# Minibinder mutations against a MarR-type helix-turn-helix protein

The target was a protein containing a MarR-type helix-turn-helix domain.

Target sequence: MANEKDQVLAELGKVIQGYQAAVDDSDRESARLLGVNETDLRCLELLLDAEELSPRELSRLLGLTTGSVTAMLDRLEKLDLLTRAPHPVDRRKSVVKVTPEGSRRCYELMAPLIEDGARELGAKYSAEQLELVMDFLRATTALQTRHTERLRALRGQ

Starting binder, 63 residues: SIMDYFYRLAEAFADGDDETFEEILDELRDVQPFAYEFFKSLFEKFSSKDAGALSFFFFRRFP

The site was mostly helical, taking in target residues Y19 to D27, R42 to E51 and V98 to G122. All structures and effects on binding here came from prediction, and none was measured. Each variant was made by mutating the best binder so far, the running best.

## 1. F34V, F58Y and P63R

Benchmarked against the starting design, this variant ranked far higher for predicted binding. The start could not be placed reliably on the target. Now V34, in the binder's third helix, sat against target P100, S103, R104 and Y107, while Y58, in its fourth, met the nonpolar M110 and I114. The terminal R63 formed a salt bridge with target D27 and a backbone hydrogen bond to R42, despite lying near that residue's positive charge. No mutation could be credited alone, and all three were carried forward.

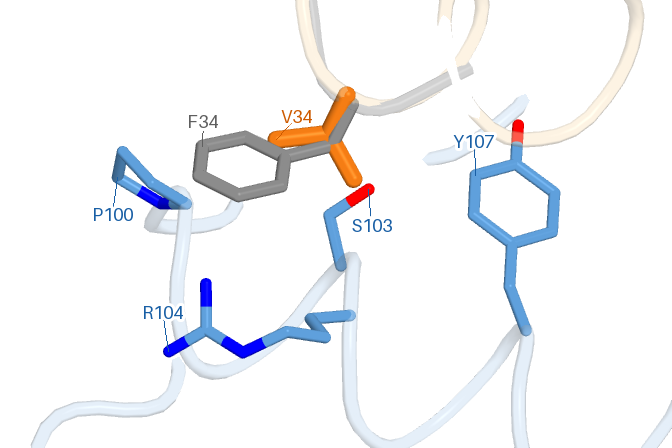
F34V beside target P100, S103, R104 and Y107, with the old side chain gray, the new one orange and target residues blue. These views use one predicted model apiece and draw its polar contacts as dashes; a bond that most other predictions lack is treated as absent in the text.

## 2. M3S and F46H

The modelled interaction between the target and this variant suffered. In the first helix, S3 traded methionine's packing against target D49 for a hydrogen bond, and binder I2 lost its backbone hydrogen bond to D49. In a loop, F46 had covered target E115, A118 and R119, whereas the smaller, more polar histidine reached only E115. Either change could have contributed.

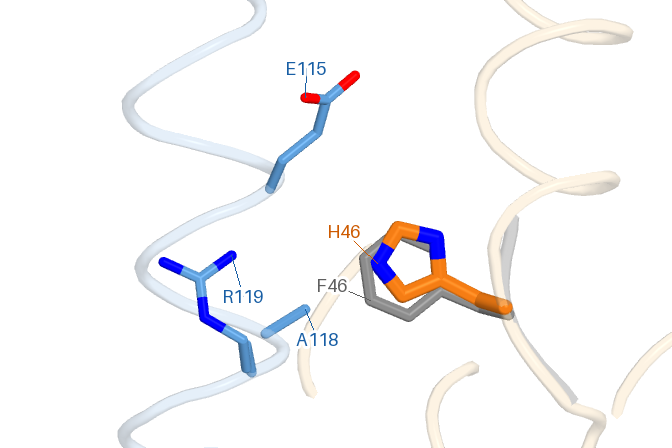
F46H with target E115, A118 and R119.

## 3. A35I, R61Y and F62L

After these mutations, the binder was predicted to hold the target far more loosely than the running best did. Y61 gave up arginine's salt bridges to target D27 and E45, keeping M110 and adding L113. L62 lost phenylalanine's contact with target E45. I35 still touched target Y107, but binder V34 no longer did, and binder F38 left target I114. The bulkier isoleucine may have displaced the third helix, though its effect was not isolated.

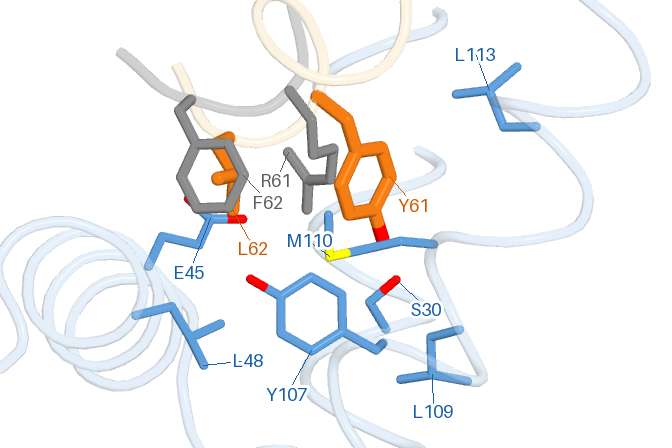
F62L and R61Y amid target residues including E45, L48, M110 and L113.

## 4. M3F, F38W and F39H

The short version for this variant: likely worse binding. F3 kept methionine's contacts with target D49, W38 kept phenylalanine's with Y107, A111 and I114, and H39 leaned more fully on Y107. However, binder L42, a turn along the third helix, came away from target I114 and E115. Crowding by tryptophan was one possible explanation.

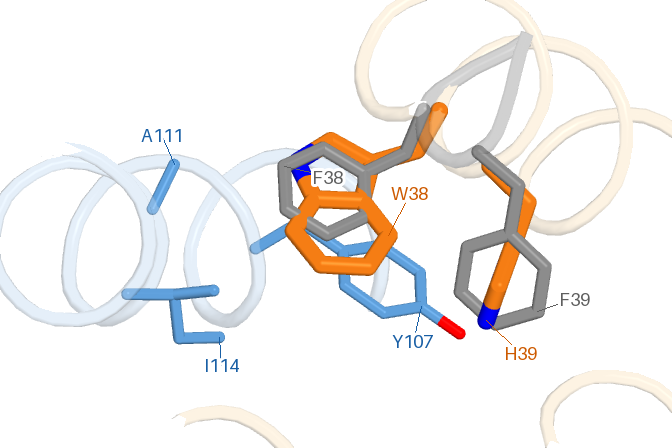
F38W and F39H with target Y107, A111 and I114.

## 5. F57S and R61Y

With F57S and R61Y, the binder likely ranked far below the running best. F57, in the fourth helix, had rested on target I114, G117 and L121, a nonpolar surface that a small serine is poorly suited to cover. The salt bridges of R61 went too. The binder adopted a different pose, in which neither new residue made a lasting contact.

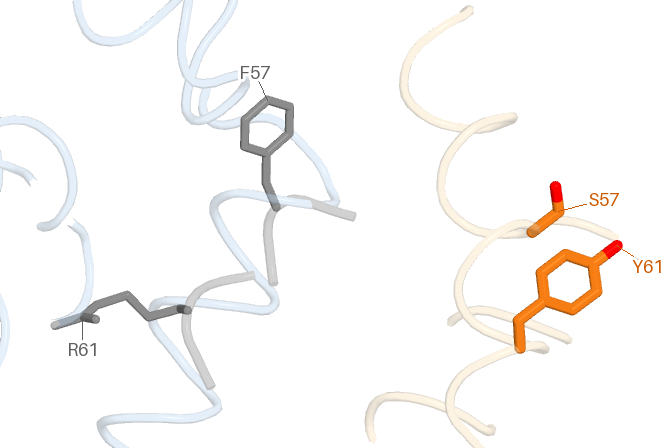
F57S and R61Y, with the old binder laid onto the new pose and no target residue near enough to draw.

## 6. F46Y

The F46Y variant's predicted affinity for the target decreased sharply. The ring kept target E115 but lost A118 and R119, and binder I2 came off target E51. Tyrosine differs only by a hydroxyl, which suggested that this spot could not accommodate the extra length or polarity.

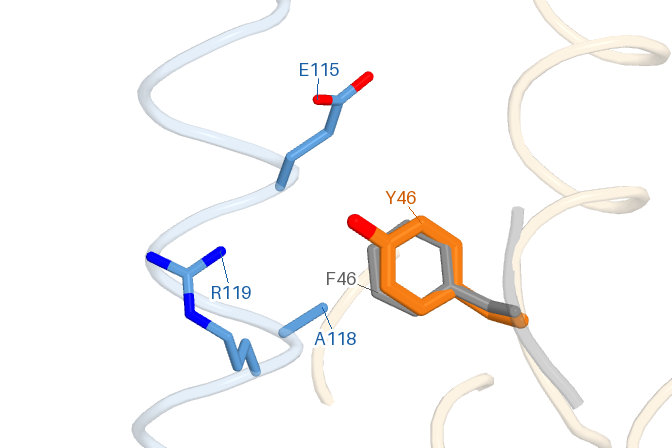
F46Y with target E115, A118 and R119.

## 7. F38V

Benchmarked against the running best, F38V ranked far lower for predicted binding. Phenylalanine had spanned target Y107, A111 and I114 along one helix face, while valine reached only Y107. Being hydrophobic was apparently not enough here without the reach to cover that patch.

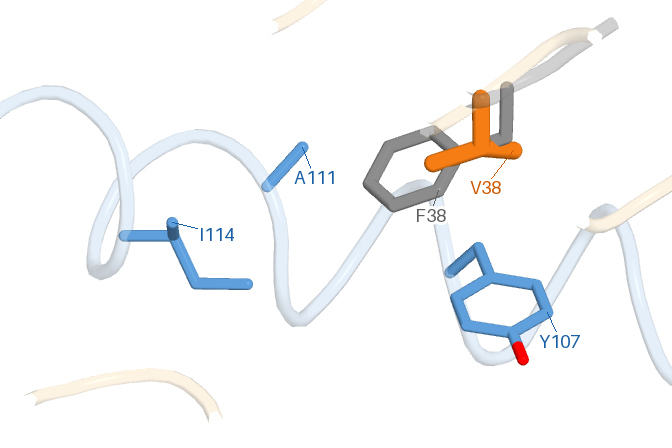
F38V with target Y107, A111 and I114.

## 8. R61L

The modelled interaction between the target and the R61L variant benefited. Leucine surrendered the salt bridges to target D27 and E45, kept M110 and added I114. Exposed salt bridges often yield little once the cost of shedding water is paid, so extending the nonpolar contact was plausibly the better trade. R61L joined the running best.

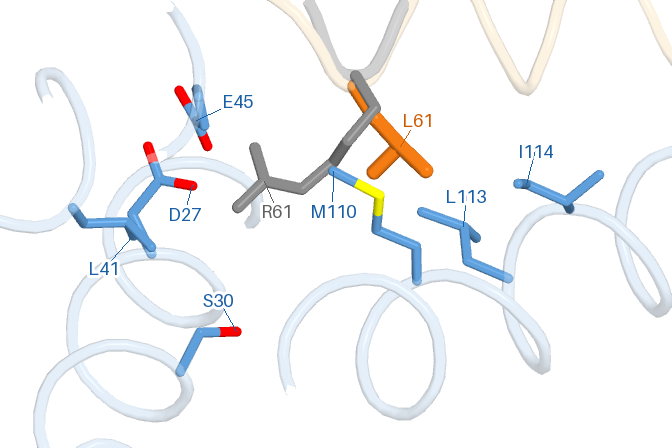
R61L amid target residues including D27, E45, M110 and I114.

## 9. F38L and F57L

After F38L and F57L, the binder was expected to hold on far more loosely than the running best. It could no longer be placed reliably. F38 had covered target Y107, A111 and I114, and F57 had covered I114, G117, A118 and L121. Shrinking both rings probably removed too much of the interface's core.

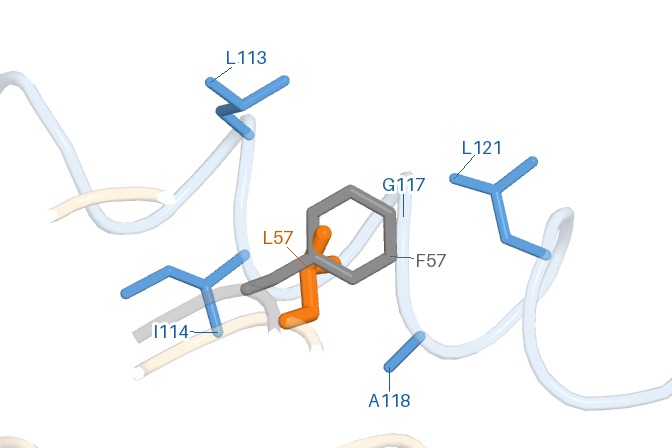
F57L with target L113, I114, G117, A118 and L121.

## 10. M3S, F46L and L61N

The short version for this combination: likely much worse binding. S3 again exchanged packing on target D49 for a hydrogen bond. L46 retained only R119, losing target E115 and A118, and N61 kept target M110 but lost I114. The latter two changes both thinned the nonpolar cover, though their shares of the decline were unknown.

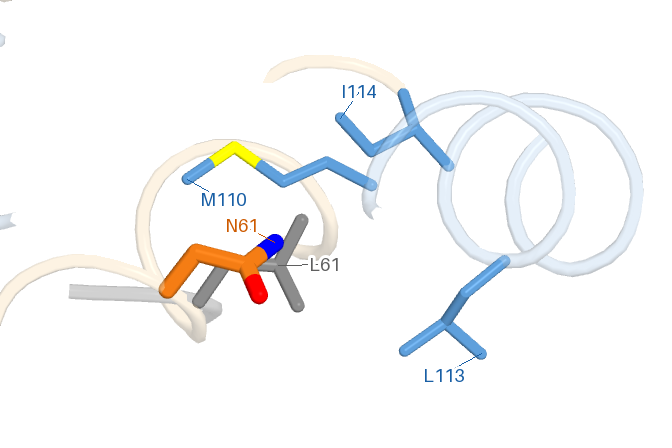
L61N with target M110, L113 and I114.

## 11. E11K and R60L

With E11K and R60L, the binder likely ranked above the running best. Position 11, in the first helix, had no lasting target contact before or after. L60 lost arginine's hydrogen bond to target Y19 and only grazed that ring. Nearby, binder Y58 gained packing with target Y107 and M110, and binder L61 with L113. The fourth helix may have seated better, but the mutated residues' own contacts did not explain the gain. Both mutations were carried forward.

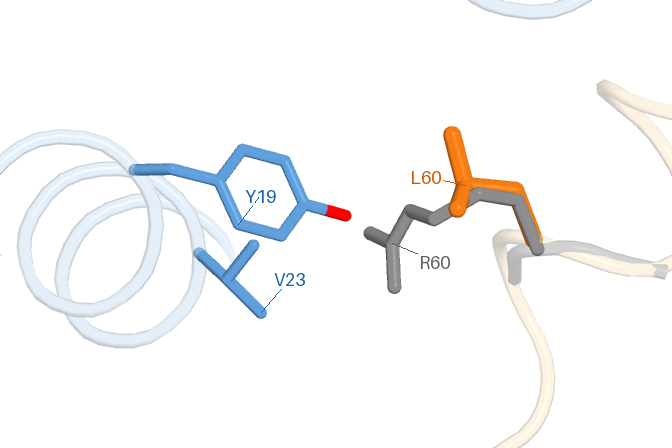
R60L with target Y19 and V23.

## 12. D50N

The D50N variant's predicted affinity was roughly maintained. Aspartate, early in the fourth helix, had no persistent contact, and asparagine merely brushed target A118. Charge at this peripheral spot seemed to matter little, and the running best kept D50.

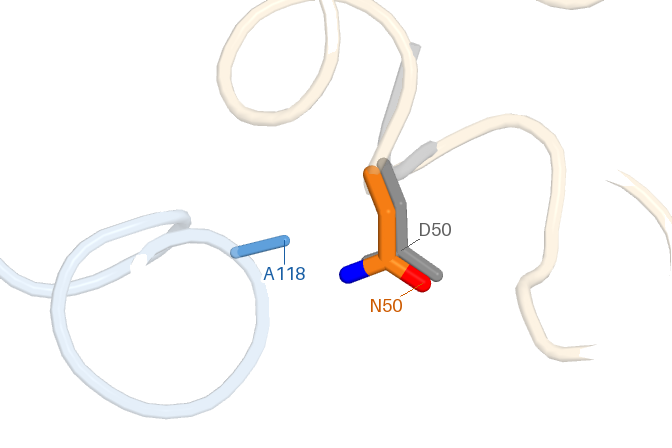
D50N with target A118.

## 13. M3S, K49E and L54V

Benchmarked against the running best, this variant ranked lower for predicted binding. S3 swapped packing for a hydrogen bond at target D49, while binder position 49 stayed off the target with either charge. L54, in the fourth helix, had rested on target A118, but the shorter valine only skimmed I114 and A118. Binder F39 and Y58 also left target Y107, suggesting a looser fit.

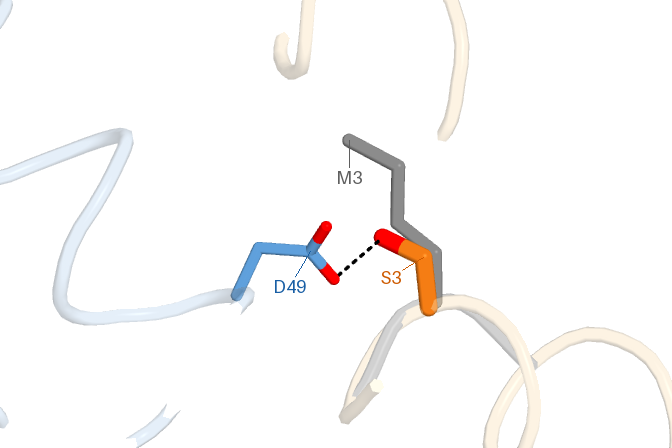
M3S with target D49.

## 14. M3I and F38L

The modelled interaction between the target and this variant suffered badly. I3 preserved methionine's contacts with target D49. L38 kept only target Y107, losing A111 and I114, and binder V34, Y58 and L61 also shed contacts. The resemblance to F38V pointed to position 38, although M3I was not tested alone.

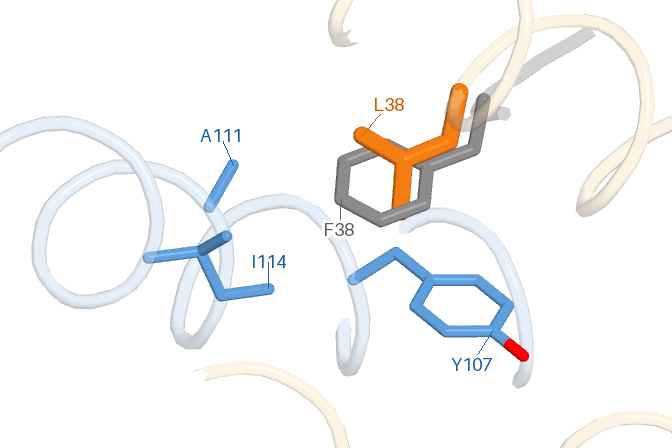
F38L with target Y107, A111 and I114.

## 15. M3S

After M3S alone, the binder was predicted to hold on more loosely than the running best. Serine kept the backbone hydrogen bond to target D49 and added another, but lost methionine's packing, and binder Y58 left target Y107 and M110. An exposed hydrogen bond, competing with water, apparently did not replace the larger side chain. M3S could therefore have explained part of the decline in earlier variants carrying it.

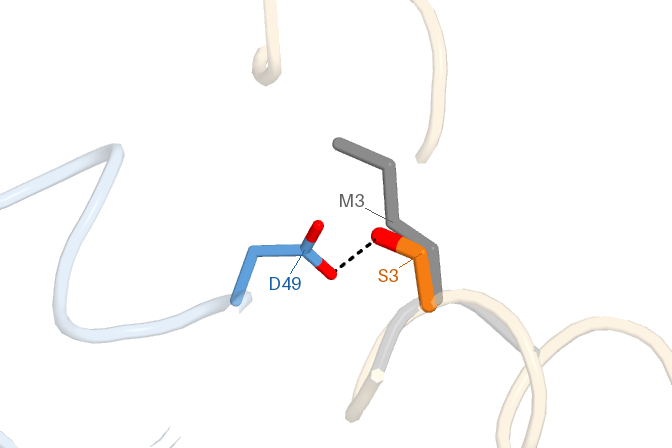
M3S with target D49.

## 16. L54S

The short version for L54S: likely much worse binding. Serine scarcely reached target I114 and A118, whereas leucine had sat against A118. Binder F39 and Y58 lost target Y107, and binder F46 lost R119. These wider losses suggested that leucine also braced the binder's contact face, a job a small polar residue would do poorly.

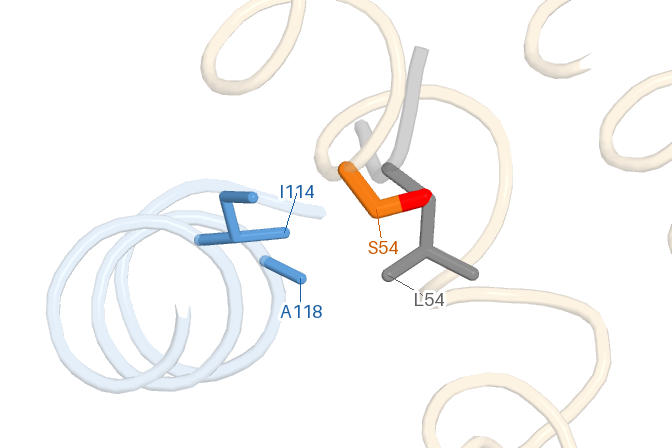
L54S with target I114 and A118.

## 17. E44D

With E44D, the binder likely ranked alongside the running best. This third-helix position kept its charge and made no lasting target contact in either form. Binder Y58 lost target Y107 here too, so that loss alone was a poor guide to outcome. E44 was retained.

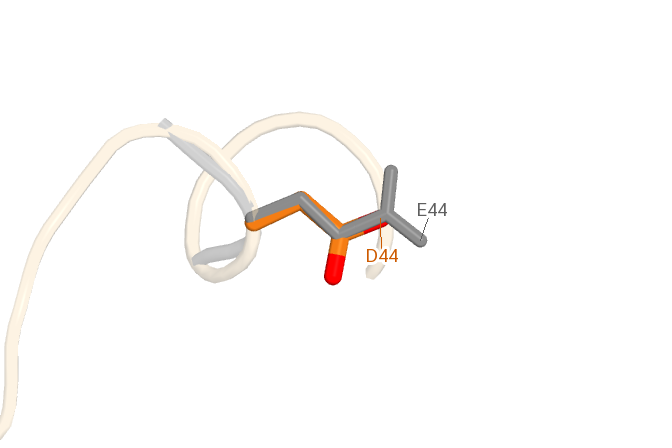
E44D, with no target residue near enough to draw.

## 18. M3S and L54V

This variant's predicted affinity decreased. S3 again hydrogen-bonded to target D49 in place of packing, and V54 made only glancing contact with target I114 and A118. Binder I2 lost its backbone hydrogen bond to D49, and binder F39 and L42 left target Y107 and E115, respectively. Since M3S alone also ranked lower, valine's own cost remained uncertain. The similar result in variant 13 suggested that K49E mattered little.

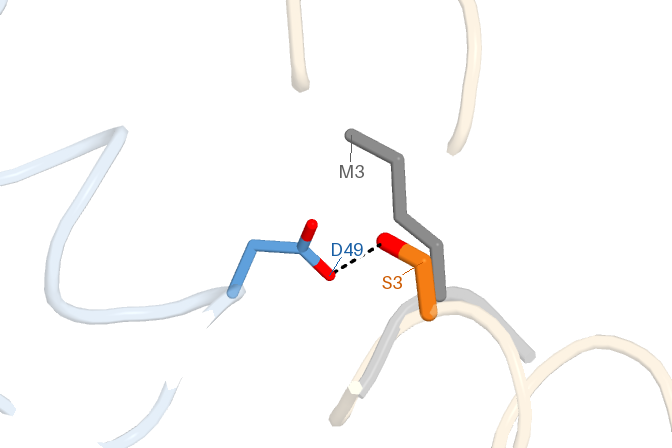
M3S with target D49.

## What the predictions favored

The overall best was variant 11, carrying F34V, F58Y, P63R, R61L, E11K and R60L. It ranked far above the start for predicted binding, with a confidently modelled interface.

Final sequence: SIMDYFYRLAKAFADGDDETFEEILDELRDVQPVAYEFFKSLFEKFSSKDAGALSFFYFLLFR

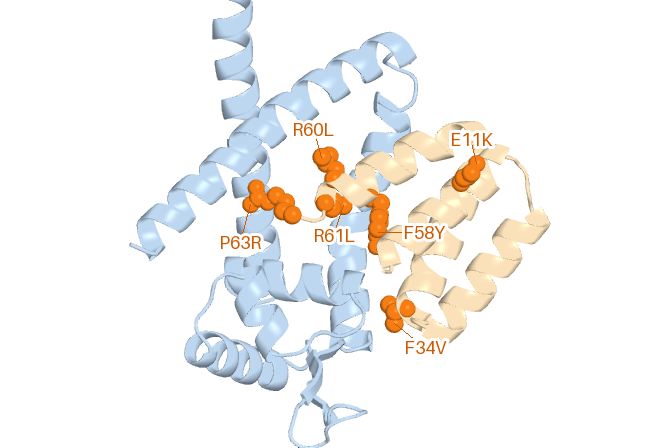
The final complex, with the target pale blue, the binder pale orange and side chains that differ from the start as orange spheres.

The predictions favored broad nonpolar cover of the target helix from Y107 to L121. Binder F38 and F57 flanked target I114, and F46 covered target E115, A118 and R119. Phenylalanine was preferred at all three, with the clearest evidence at 38 and 46. Leucine suited binder position 54, against target A118, and position 61, against M110, L113 and I114. Binder V34, Y58 and F62 extended this surface, though none was tested alone.

Polar contacts lined the edges. The binder's first residues hydrogen-bonded to target D49, with methionine favored over serine at position 3. Binder K45 paired with target E115, and binder R63 with D24 and D27. Conservative changes at binder positions 44 and 50 were tolerated.

The predictions argued against shrinking the central rings, adding a hydroxyl to F46, or putting serine at binder position 3 or 54. At positions 3 and 61, they favored nonpolar packing even over an available hydrogen bond or salt bridge.